Minibinder variants against a Parabacteroides core-binding (CB) domain-containing protein

Target sequence, possibly a single domain of the protein: MEKYYRLSKKERNGTRVFGDYINERAHDKRLLGKDSTADLYQAAGYHFRNFCGKEKCRLSDLNSTLIMDFTNYLQCLRLKTNTINSYLSSLRAIFNAALRSQLVKVKDHPFGELKLKREVTAKRAVSVDIIKQIAAVDLKKDRKLELAADLSLFGFMAYGMPFVDIVHLKKENISGDEIIYNRHKTGVQIRIKMTTGMQLLMEKYQNEGPYIFPVLTDGTDYQGYKLLLAGHNRSLKKIGELLNVPAKLTSYVMRHTWASEALRCNIPIAVISQAMGHTSEKTTRIYLAQLDVSVLNKANQVVTGGLETLLTGKQCHLFAK

Starting binder sequence: MDYSDLDEEEFFDALIELAAENEKSFENFQKSGYSINDIMDLFDKGLDPEDLVEDFLFQMKNA

Predicted starting complex, target first:
């Protein structure tokens, strides 16, 4: 077995060549069936060996200066920022594995001063105007797209209910004018008052099975669920292309958009936190910060919204009540 | 927790919870200019979620 060549405890002086150790770690990931990670480790190793040229770079030779020089080398190859980040993150993880295995000792971590660069924008929420466009588009010619749009609209109206919870909703979860269910991931009970729009969508998909929407069957296992989620996201991608949306639409975007709009409409974070089933307001605060929403602009919109409505006849609010 | 079984939605939420548990370290992490969204881009590339969590915790500790 190729793990057989692992170093003994007496090789703790950091004498292993880093490029060879990278290959060993890539091989271990491949044996575990983690082929994408193994491919990435091999690519990072390839570039690191090319950077070194004829020089052997041992674990003990690594320092912050060398890692910064390697970072500059990668930038000179005109690689995308996320590709450079993936290589540097991988090498840092590999070096940390060497530290845990006691193959090297350092005073200063070679990657300790490394700052990975952020891509300019990663949007996980869309504007409510995109939600309105999804509601207005005629998708009757394509049943898969129509269902994906309707599930997304239902989820948005239901406090950003994620796809997993939407498709697991059963008719027994309806109690009077409320939906009462336990979140699939957390078990937390959520109680939602149904709006007229939600009721219309549920009526549109009336069926003889136990589920409210015609997605799952009683025979659907987790792998079957993952295939259905992938199909739903493919349909959303097509809808996004049809509507010229600049960001990728995925099932979770509706939840992000609901949370972003709730904050924009000055709903207290405590209420948003409860609606989303978060464990604390701190979690919700961190979550909202990832959505790249201007807090100052939102505060002004809330303060001036009543006057703006009076002057224009419009209101800032969510569609559901 | 076995992060390898998490889907994109679950993994994003897991990173948010880790950040909440390490709020001061996470605040410093954000000042470095890297974000949870950048980690999710690596997840989408197929990197091992366990390695991503380990590296996230490392980055927060050393921010």
């Amino acid at each position: 077995m190729e793990k057989y060549y692992r170093l003994s405890k007496k090789e703790r002086n950091g004498t292993r060549v880093f490029g060879d150790y990278i290959n060993e770690r890539a091989h271990d990931k491949r044996l575990l069936g983690k082929d994408s990670t193994a491919d990435l480790y091999q690519a990072a190793g390839y570039h690191f060996r090319n950077f070194c040229g004829k020089e052997k770079c041992r674990l003990s030779d690594l320092n912050s200066t060398l890692i910064m020089d390697f970072t500059n080398y990668l930038q000179c190859l005109r690689l995308k920022t996320n590709t450079i980040n993936s290589y540097l993150s991988s090498l840092r993880a590999i070096f940390n594995a060497a530290l845990r295995s006691q193959l090297v000792k350092v005073k200063d971590h070679p990657f300790g001063e490394l700052k990975l660069k952020r891509e300019v924008t990663a949007k996980r929420a869309v504007s409510v105007d995109i939600i309105k466009q999804i509601a207005a588009v005629d998708l009757k010619k394509d049943r898969k797209l129509e269902l994906a749009a309707d599930l997304s609209l239902f989820g948005f109206m239901a406090y950003g209910m994620p796809f997993v919870d939407i498709v697991h909703l059963k008719k027994e979860n309806i109690s009077g004018d409320e939906i009462i269910y336990n979140r699939h991931k957390t078990g937390v009970q959520i109680r939602i008052k149904m709006t007229t729009g939600m009721q219309l969508l549920m009526e549109k998909y009336q069926n003889e099975g136990p589920y409210i929407f015609p997605v799952l069957t009683d025979g659907t296992d987790y792998q079957g669920y993952k295939l259905l989620l992938a199909g739903h996201n493919r349909s959303l991608k097509k809808i996004g292309e049809l509507l010229n949306v600049p960001a990728k639409l995925t099932s979770y975007v509706m939840r992000h958009t609901w949370a972003s709009e709730a904050l924009r409409c000055n709903i207290p974070i405590a209420v948003i936190s409860q609606a989303m089933g978060h464990t604390s307001e701190k979690t919700t605060r961190i979550y909202l910060a990832q959505l790249d929403v201007s807090v100052l602009n939102k505060a002004n919109q809330v303060v001036t919204g009543g006057l703006e409505t009076l002057l224009t006849g419009k209101q800032c609010h969510l569609f559901a009540k | 927790m076995d992060y390898s079984d998490l889907d994109e939605e679950e993994f994003f939420d897991a990173l948010i919870e880790l950040a909440a548990e390490n709020e001061k370290s996470f605040e410093n992490f954000q000042k470095s200019g890297y974000s949870i969204n950048d980690i999710m881009d690596l997840f989408d590339k197929g990197l091992d979620p366990e390695d991503l969590v380990e590296d996230f915790l490392f980055q927060m500790k050393n921010a």

All structures and outcomes here were computed from predictions of the binding interface, and none was measured.

1. Arginine in place of Phe12, in the binder's first helix, was predicted to destabilize the complex. The phenylalanine ring had rested against target His256, Tyr287 and Gln290. Arginine gave up that packing and brought a positive charge close to target Arg124. Lost aromatic contact and charge repulsion probably both contributed, and the starting sequence remained the working design.

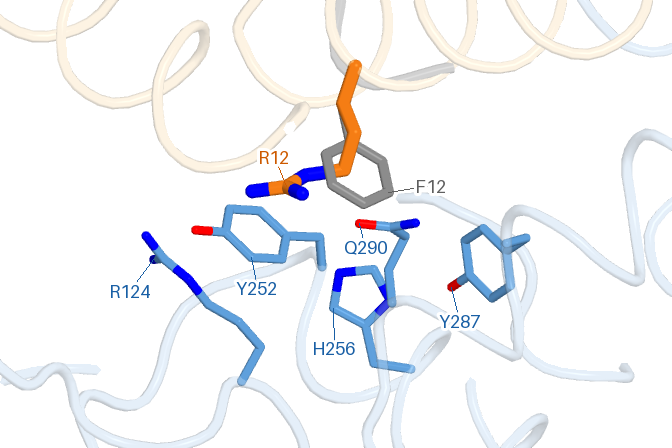
Arginine in place of binder Phe12 near target Arg124, His256, Tyr287 and Gln290, with the old side chain gray, the new one orange and target residues blue. Here and below, any dashes link polar atoms that lie close in one sampled model; only those that persist from model to model count as bonds in the text.

2. With glutamine in place of Lys45, in the binder's third helix, predicted affinity was about the same. Lysine had lain against target Asn82 and hydrogen-bonded to target Thr83, while glutamine kept only the Asn82 contact. Neither the charge nor that hydrogen bond seemed essential in this setting. The swap was not kept.

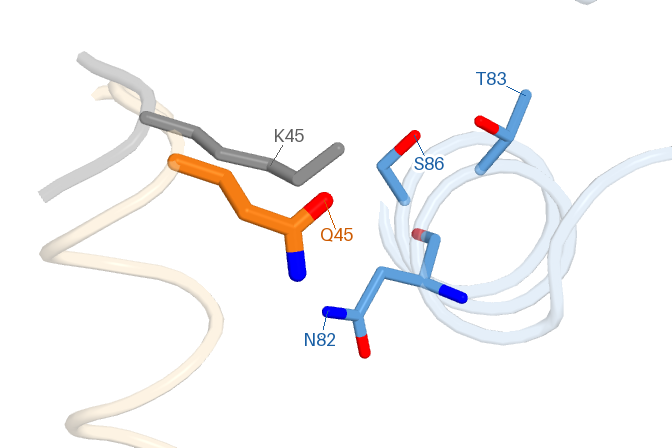
Glutamine in place of binder Lys45, with target Asn82, Thr83 and Ser86.

3. Tryptophan in place of Ala20, in the binder's first helix, made no appreciable difference to predicted binding. Like alanine, it touched target Lys282, but the hydrogen bond from its backbone to that lysine disappeared. Hydrogen bonds elsewhere were both gained and lost. The large ring found no new partner, which may explain why it added nothing, and alanine stayed.

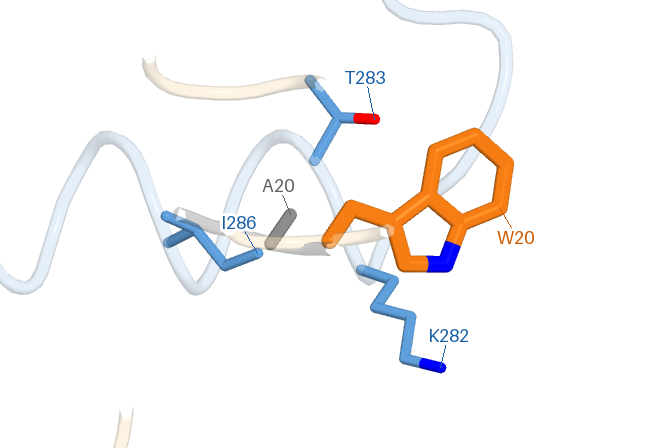
Tryptophan in place of binder Ala20, with target Lys282, Thr283 and Ile286.

4. The variant with aspartate in place of Asn37, in the binder's third helix, was neither a better nor a poorer predicted binder. Asparagine had hydrogen-bonded to target Arg124 and to the backbone of target Gln290. Aspartate stayed against Arg124 but exchanged those bonds for a salt bridge to it. The trade appeared to be roughly even, and the working design was unchanged.

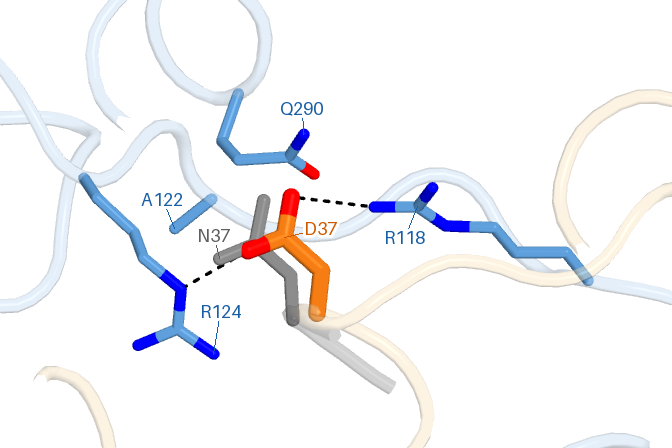
Aspartate in place of binder Asn37, with target Arg118, Arg124 and Gln290.

5. Aspartate in place of Glu17, in the binder's first helix, left the predicted stability of the complex much as it was. Glutamate had hydrogen-bonded to target Thr279, whereas the shorter acid only grazed target Thr283. This suggested that the bond to Thr279 contributed little. Glutamate was retained.

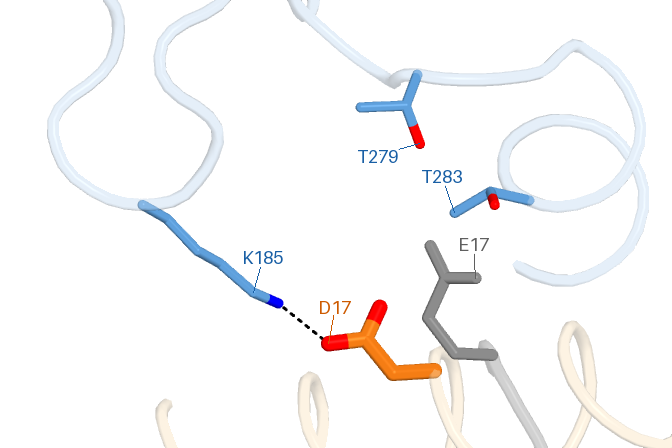
Aspartate in place of binder Glu17, with target Lys185, Thr279 and Thr283.

6. Phenylalanine in place of Leu42, in the binder's third helix, was predicted to diminish binding. Leucine had sat against target Ser86, but the ring made only glancing contact with target Asn85, Ser89 and Leu116. The binder shifted on the target, and its Phe12 came away from target His256, Tyr287 and Gln290. The bulkier, more rigid side chain probably could not fit where leucine had, disturbing packing elsewhere as well. The swap was dropped.

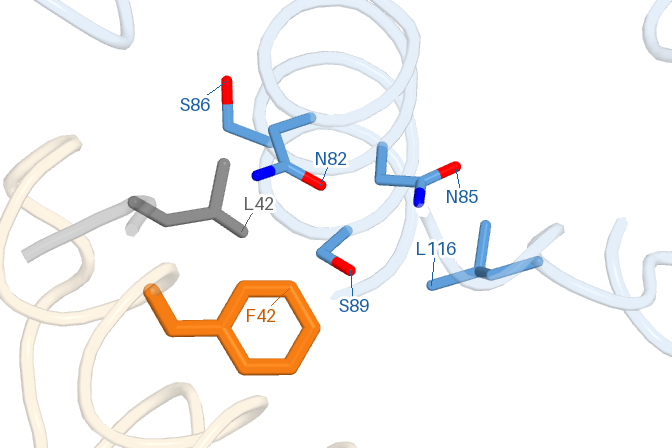
Phenylalanine in place of binder Leu42, with target Asn85, Ser86, Ser89 and Leu116.

7. With alanine in place of binder Lys45, predicted affinity held roughly steady. The packing against target Asn82 and the hydrogen bond to target Thr83 were lost, and the remaining methyl group merely brushed target Ser36 and Leu40. The long lysine side chain thus appeared dispensable in the starting design, but removing it brought no gain and it stayed.

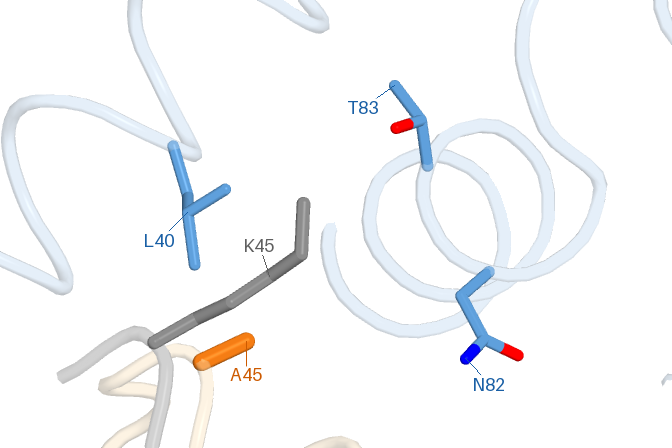
Alanine in place of binder Lys45, with target Leu40, Asn82 and Thr83.

8. Phenylalanine in place of binder Asn37 was predicted to stabilize the complex. Asparagine's hydrogen bonds to target Arg124 and Gln290 gave way to a ring lying against target Arg124, Gln290 and Leu291. Elsewhere, binder Glu9 gained a hydrogen bond to the backbone of target Tyr252, although binder Phe12 and Ile36 lost their packing against Gln290. Covering the leucine and the nonpolar stretches of the arginine and glutamine was probably worth more than the polar contacts of either asparagine or aspartate. This variant became the working design.

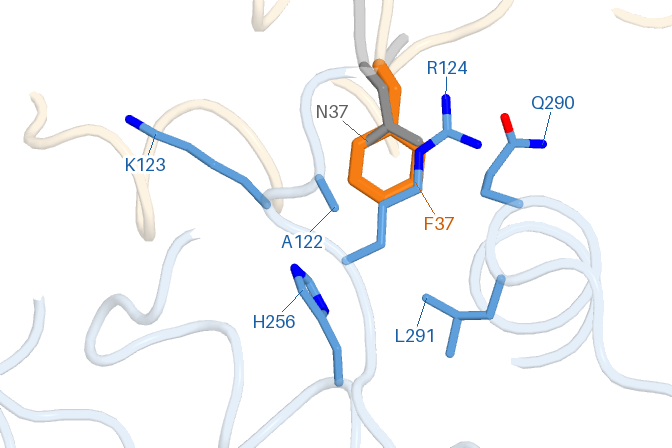
Phenylalanine in place of binder Asn37, with target Arg124, His256, Gln290 and Leu291.

9. With valine in place of Ile16, in the binder's first helix, predicted affinity increased. Although smaller by one carbon, valine met the same target residues, Thr283, Ile286 and Tyr287. Binder Phe12 regained target Gln290, while binder Tyr34 hydrogen-bonded to the backbone of target Leu116 and replaced binder Asp38 against target Arg118. The smaller side chain may have let the binder settle more comfortably, though its own contacts did not explain the gain. The swap was carried forward alongside Phe37.

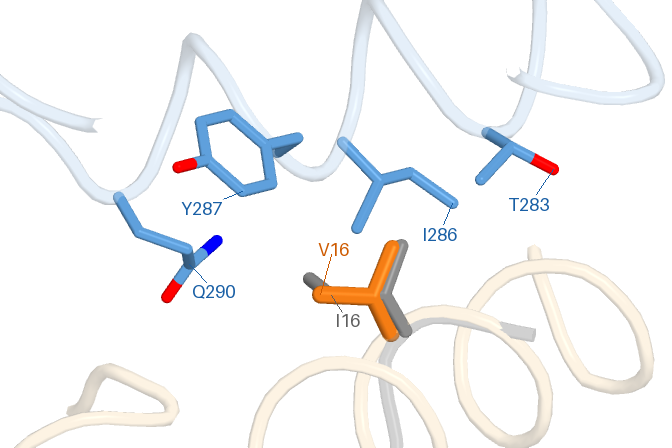
Valine in place of binder Ile16, with target Thr283, Ile286 and Tyr287.

10. Aspartate in place of binder Phe37 gave a far poorer predicted binder. In the working design, the ring lay against target His256, Gln290 and Leu291. Aspartate left that surface and engaged only target Arg124, through packing, a salt bridge and a backbone hydrogen bond. The acid had matched asparagine in variant 4, but charge pairing apparently could not substitute for the ring's broad contact. Phe37 was retained.

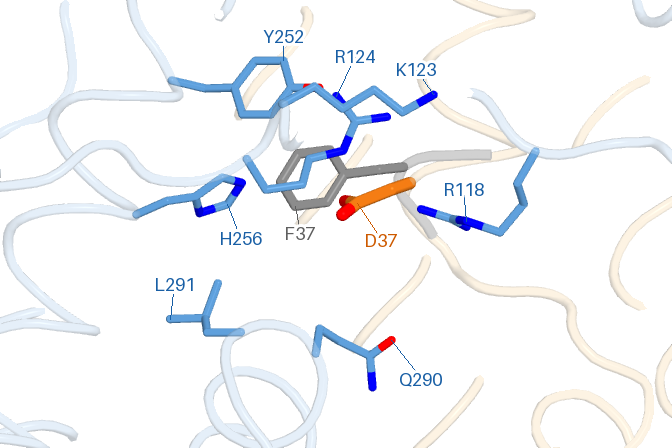
Aspartate in place of binder Phe37, with target Arg124, His256, Gln290 and Leu291.

11. Tyrosine in place of Ile36, in the binder's third helix, was predicted to destabilize the complex greatly. Isoleucine had pressed against target Gln290 and hydrogen-bonded to it through the binder backbone, whereas tyrosine scarcely reached target Ile286 and Gln290. The binder's first helix also suffered: Phe12 lost target Gln290, Glu17 its hydrogen bond to target Thr283, and Glu23 its salt bridge to target Lys282. The long aromatic side chain probably fitted poorly in a space suited to a compact, branched one. Isoleucine stayed.

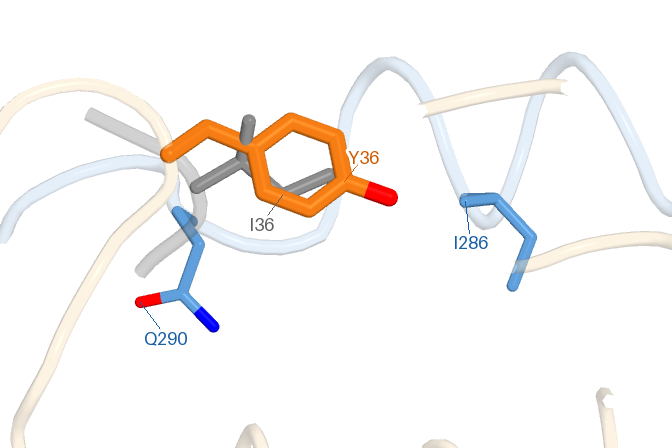
Tyrosine in place of binder Ile36, with target Ile286 and Gln290.

12. Histidine in place of binder Lys45 had little effect on predicted binding. Lysine by then lay against target Asn82 and Ser86 and still hydrogen-bonded to target Thr83. Histidine preserved the packing without the hydrogen bond, and binder Leu47 gained contact with target Ser89. The Thr83 bond again seemed unnecessary, but the swap was not adopted.

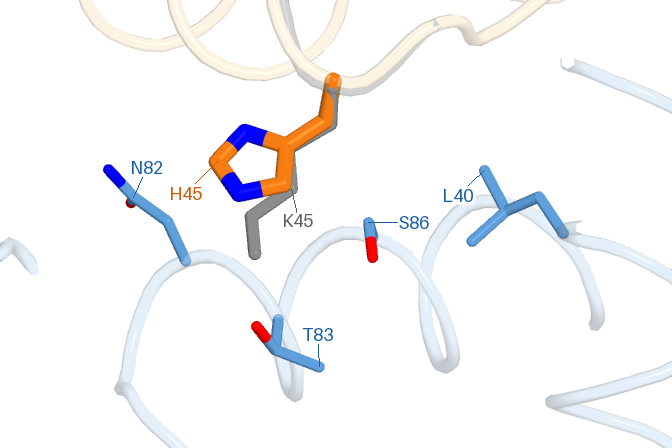
Histidine in place of binder Lys45, with target Asn82, Thr83 and Ser86.

13. With aspartate in place of Phe58, in the binder's fourth helix, predicted affinity decreased. The ring had covered target Arg92, His109 and Phe111, while aspartate made only faint contact with target Asn96. Nearby, binder Asp55 lost its hydrogen bond to target Ser89. The short acid formed no salt bridge with Arg92, and this patch seemed to favor a broad nonpolar partner. The working design kept Phe58.

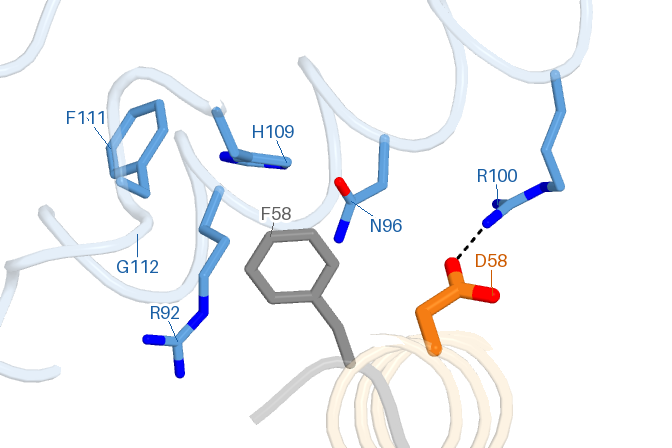
Aspartate in place of binder Phe58, with target Arg92, Asn96, His109 and Phe111.

14. Glutamine in place of binder Lys45, this time alongside Val16 and Phe37, was predicted to diminish binding. Glutamine stayed against target Asn82 and hydrogen-bonded to its backbone and to target Ser86, but lost target Thr83. These local changes did not readily explain the result, since variants 2, 7 and 12 had shed the Thr83 bond without penalty. The cost may have arisen farther away, where binder Tyr34 left target Arg118 and moved its hydrogen bond from the backbone of target Leu116 to that of Leu114. Lysine was retained.

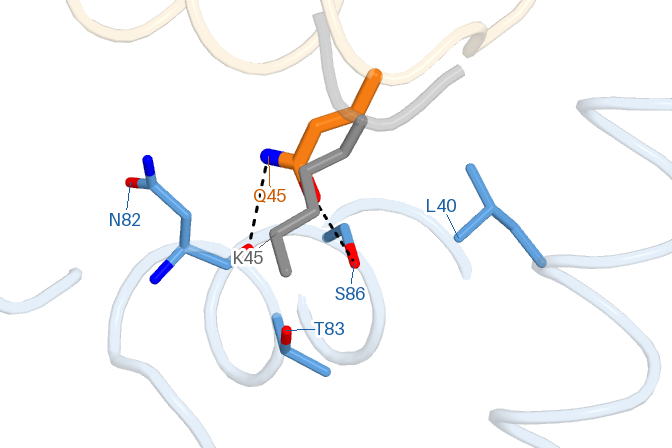
Glutamine in place of binder Lys45, with target Leu40, Asn82, Thr83 and Ser86.

15. Glutamate in place of Asp55, in the binder's fourth helix, was predicted to boost binding. The longer acid kept the salt bridge to target Arg92 and gave up the hydrogen bond to target Ser89. Binder Leu42 now reached Ser89, and binder Asp38 returned to target Arg118. The extra length may have preserved the charge pair while allowing the third helix to sit more closely. The swap was kept.

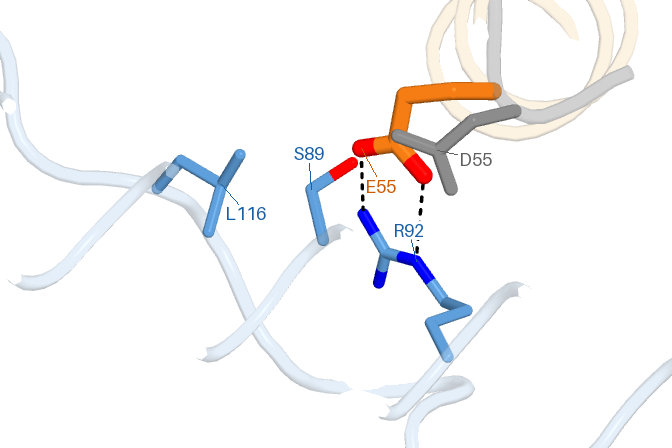
Glutamate in place of binder Asp55, with target Ser89, Arg92 and Leu116.

The best design overall carried valine in place of Ile16, phenylalanine in place of Asn37 and glutamate in place of Asp55. It was a far better predicted binder than the starting design, and its interface was modelled with confidence.

Final binder sequence: MDYSDLDEEEFFDALVELAAENEKSFENFQKSGYSIFDIMDLFDKGLDPEDLVEEFLFQMKNA

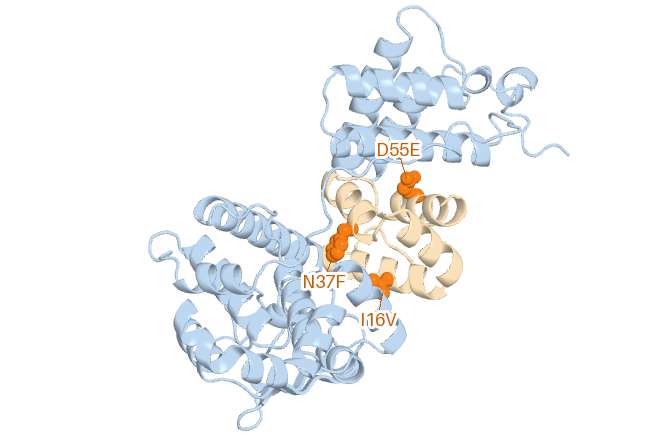
The whole final complex, with the target pale blue, the binder pale orange and the changed side chains Val16, Phe37 and Glu55 as orange spheres.

Against this target, the predictions favored well-fitted nonpolar contacts. Phenylalanine suited binder positions 12 and 37, which together covered target His256, Tyr287, Gln290 and Leu291, and position 58, against target Arg92, His109 and Phe111. Aliphatic side chains were favored at other binder sites: valine at 16 against target Thr283, Ile286 and Tyr287, isoleucine at 36 against target Gln290, and leucine at 42 against target Ser86 and its neighbors.

Around this packing, the modelled complex paired binder acids with the target's basic residues. Glutamate was preferred to aspartate at binder position 55, opposite target Arg92. Binder Asp41, Asp48, Asp51 and Glu54 also formed salt bridges, though no swap tested their worth. The swaps tried at binder positions 17, 20 and 45 offered no predicted gain, and glutamine at 45 showed that a swap tolerated in one design could be costly in another.

The predictions weighed against replacing the interface phenylalanines with charged residues, whether arginine at binder position 12 beside target Arg124 or aspartate at 37 or 58, even where a salt bridge resulted. They also disfavored bulky rings at binder positions 36 and 42, where branched aliphatic side chains gave better predicted binding.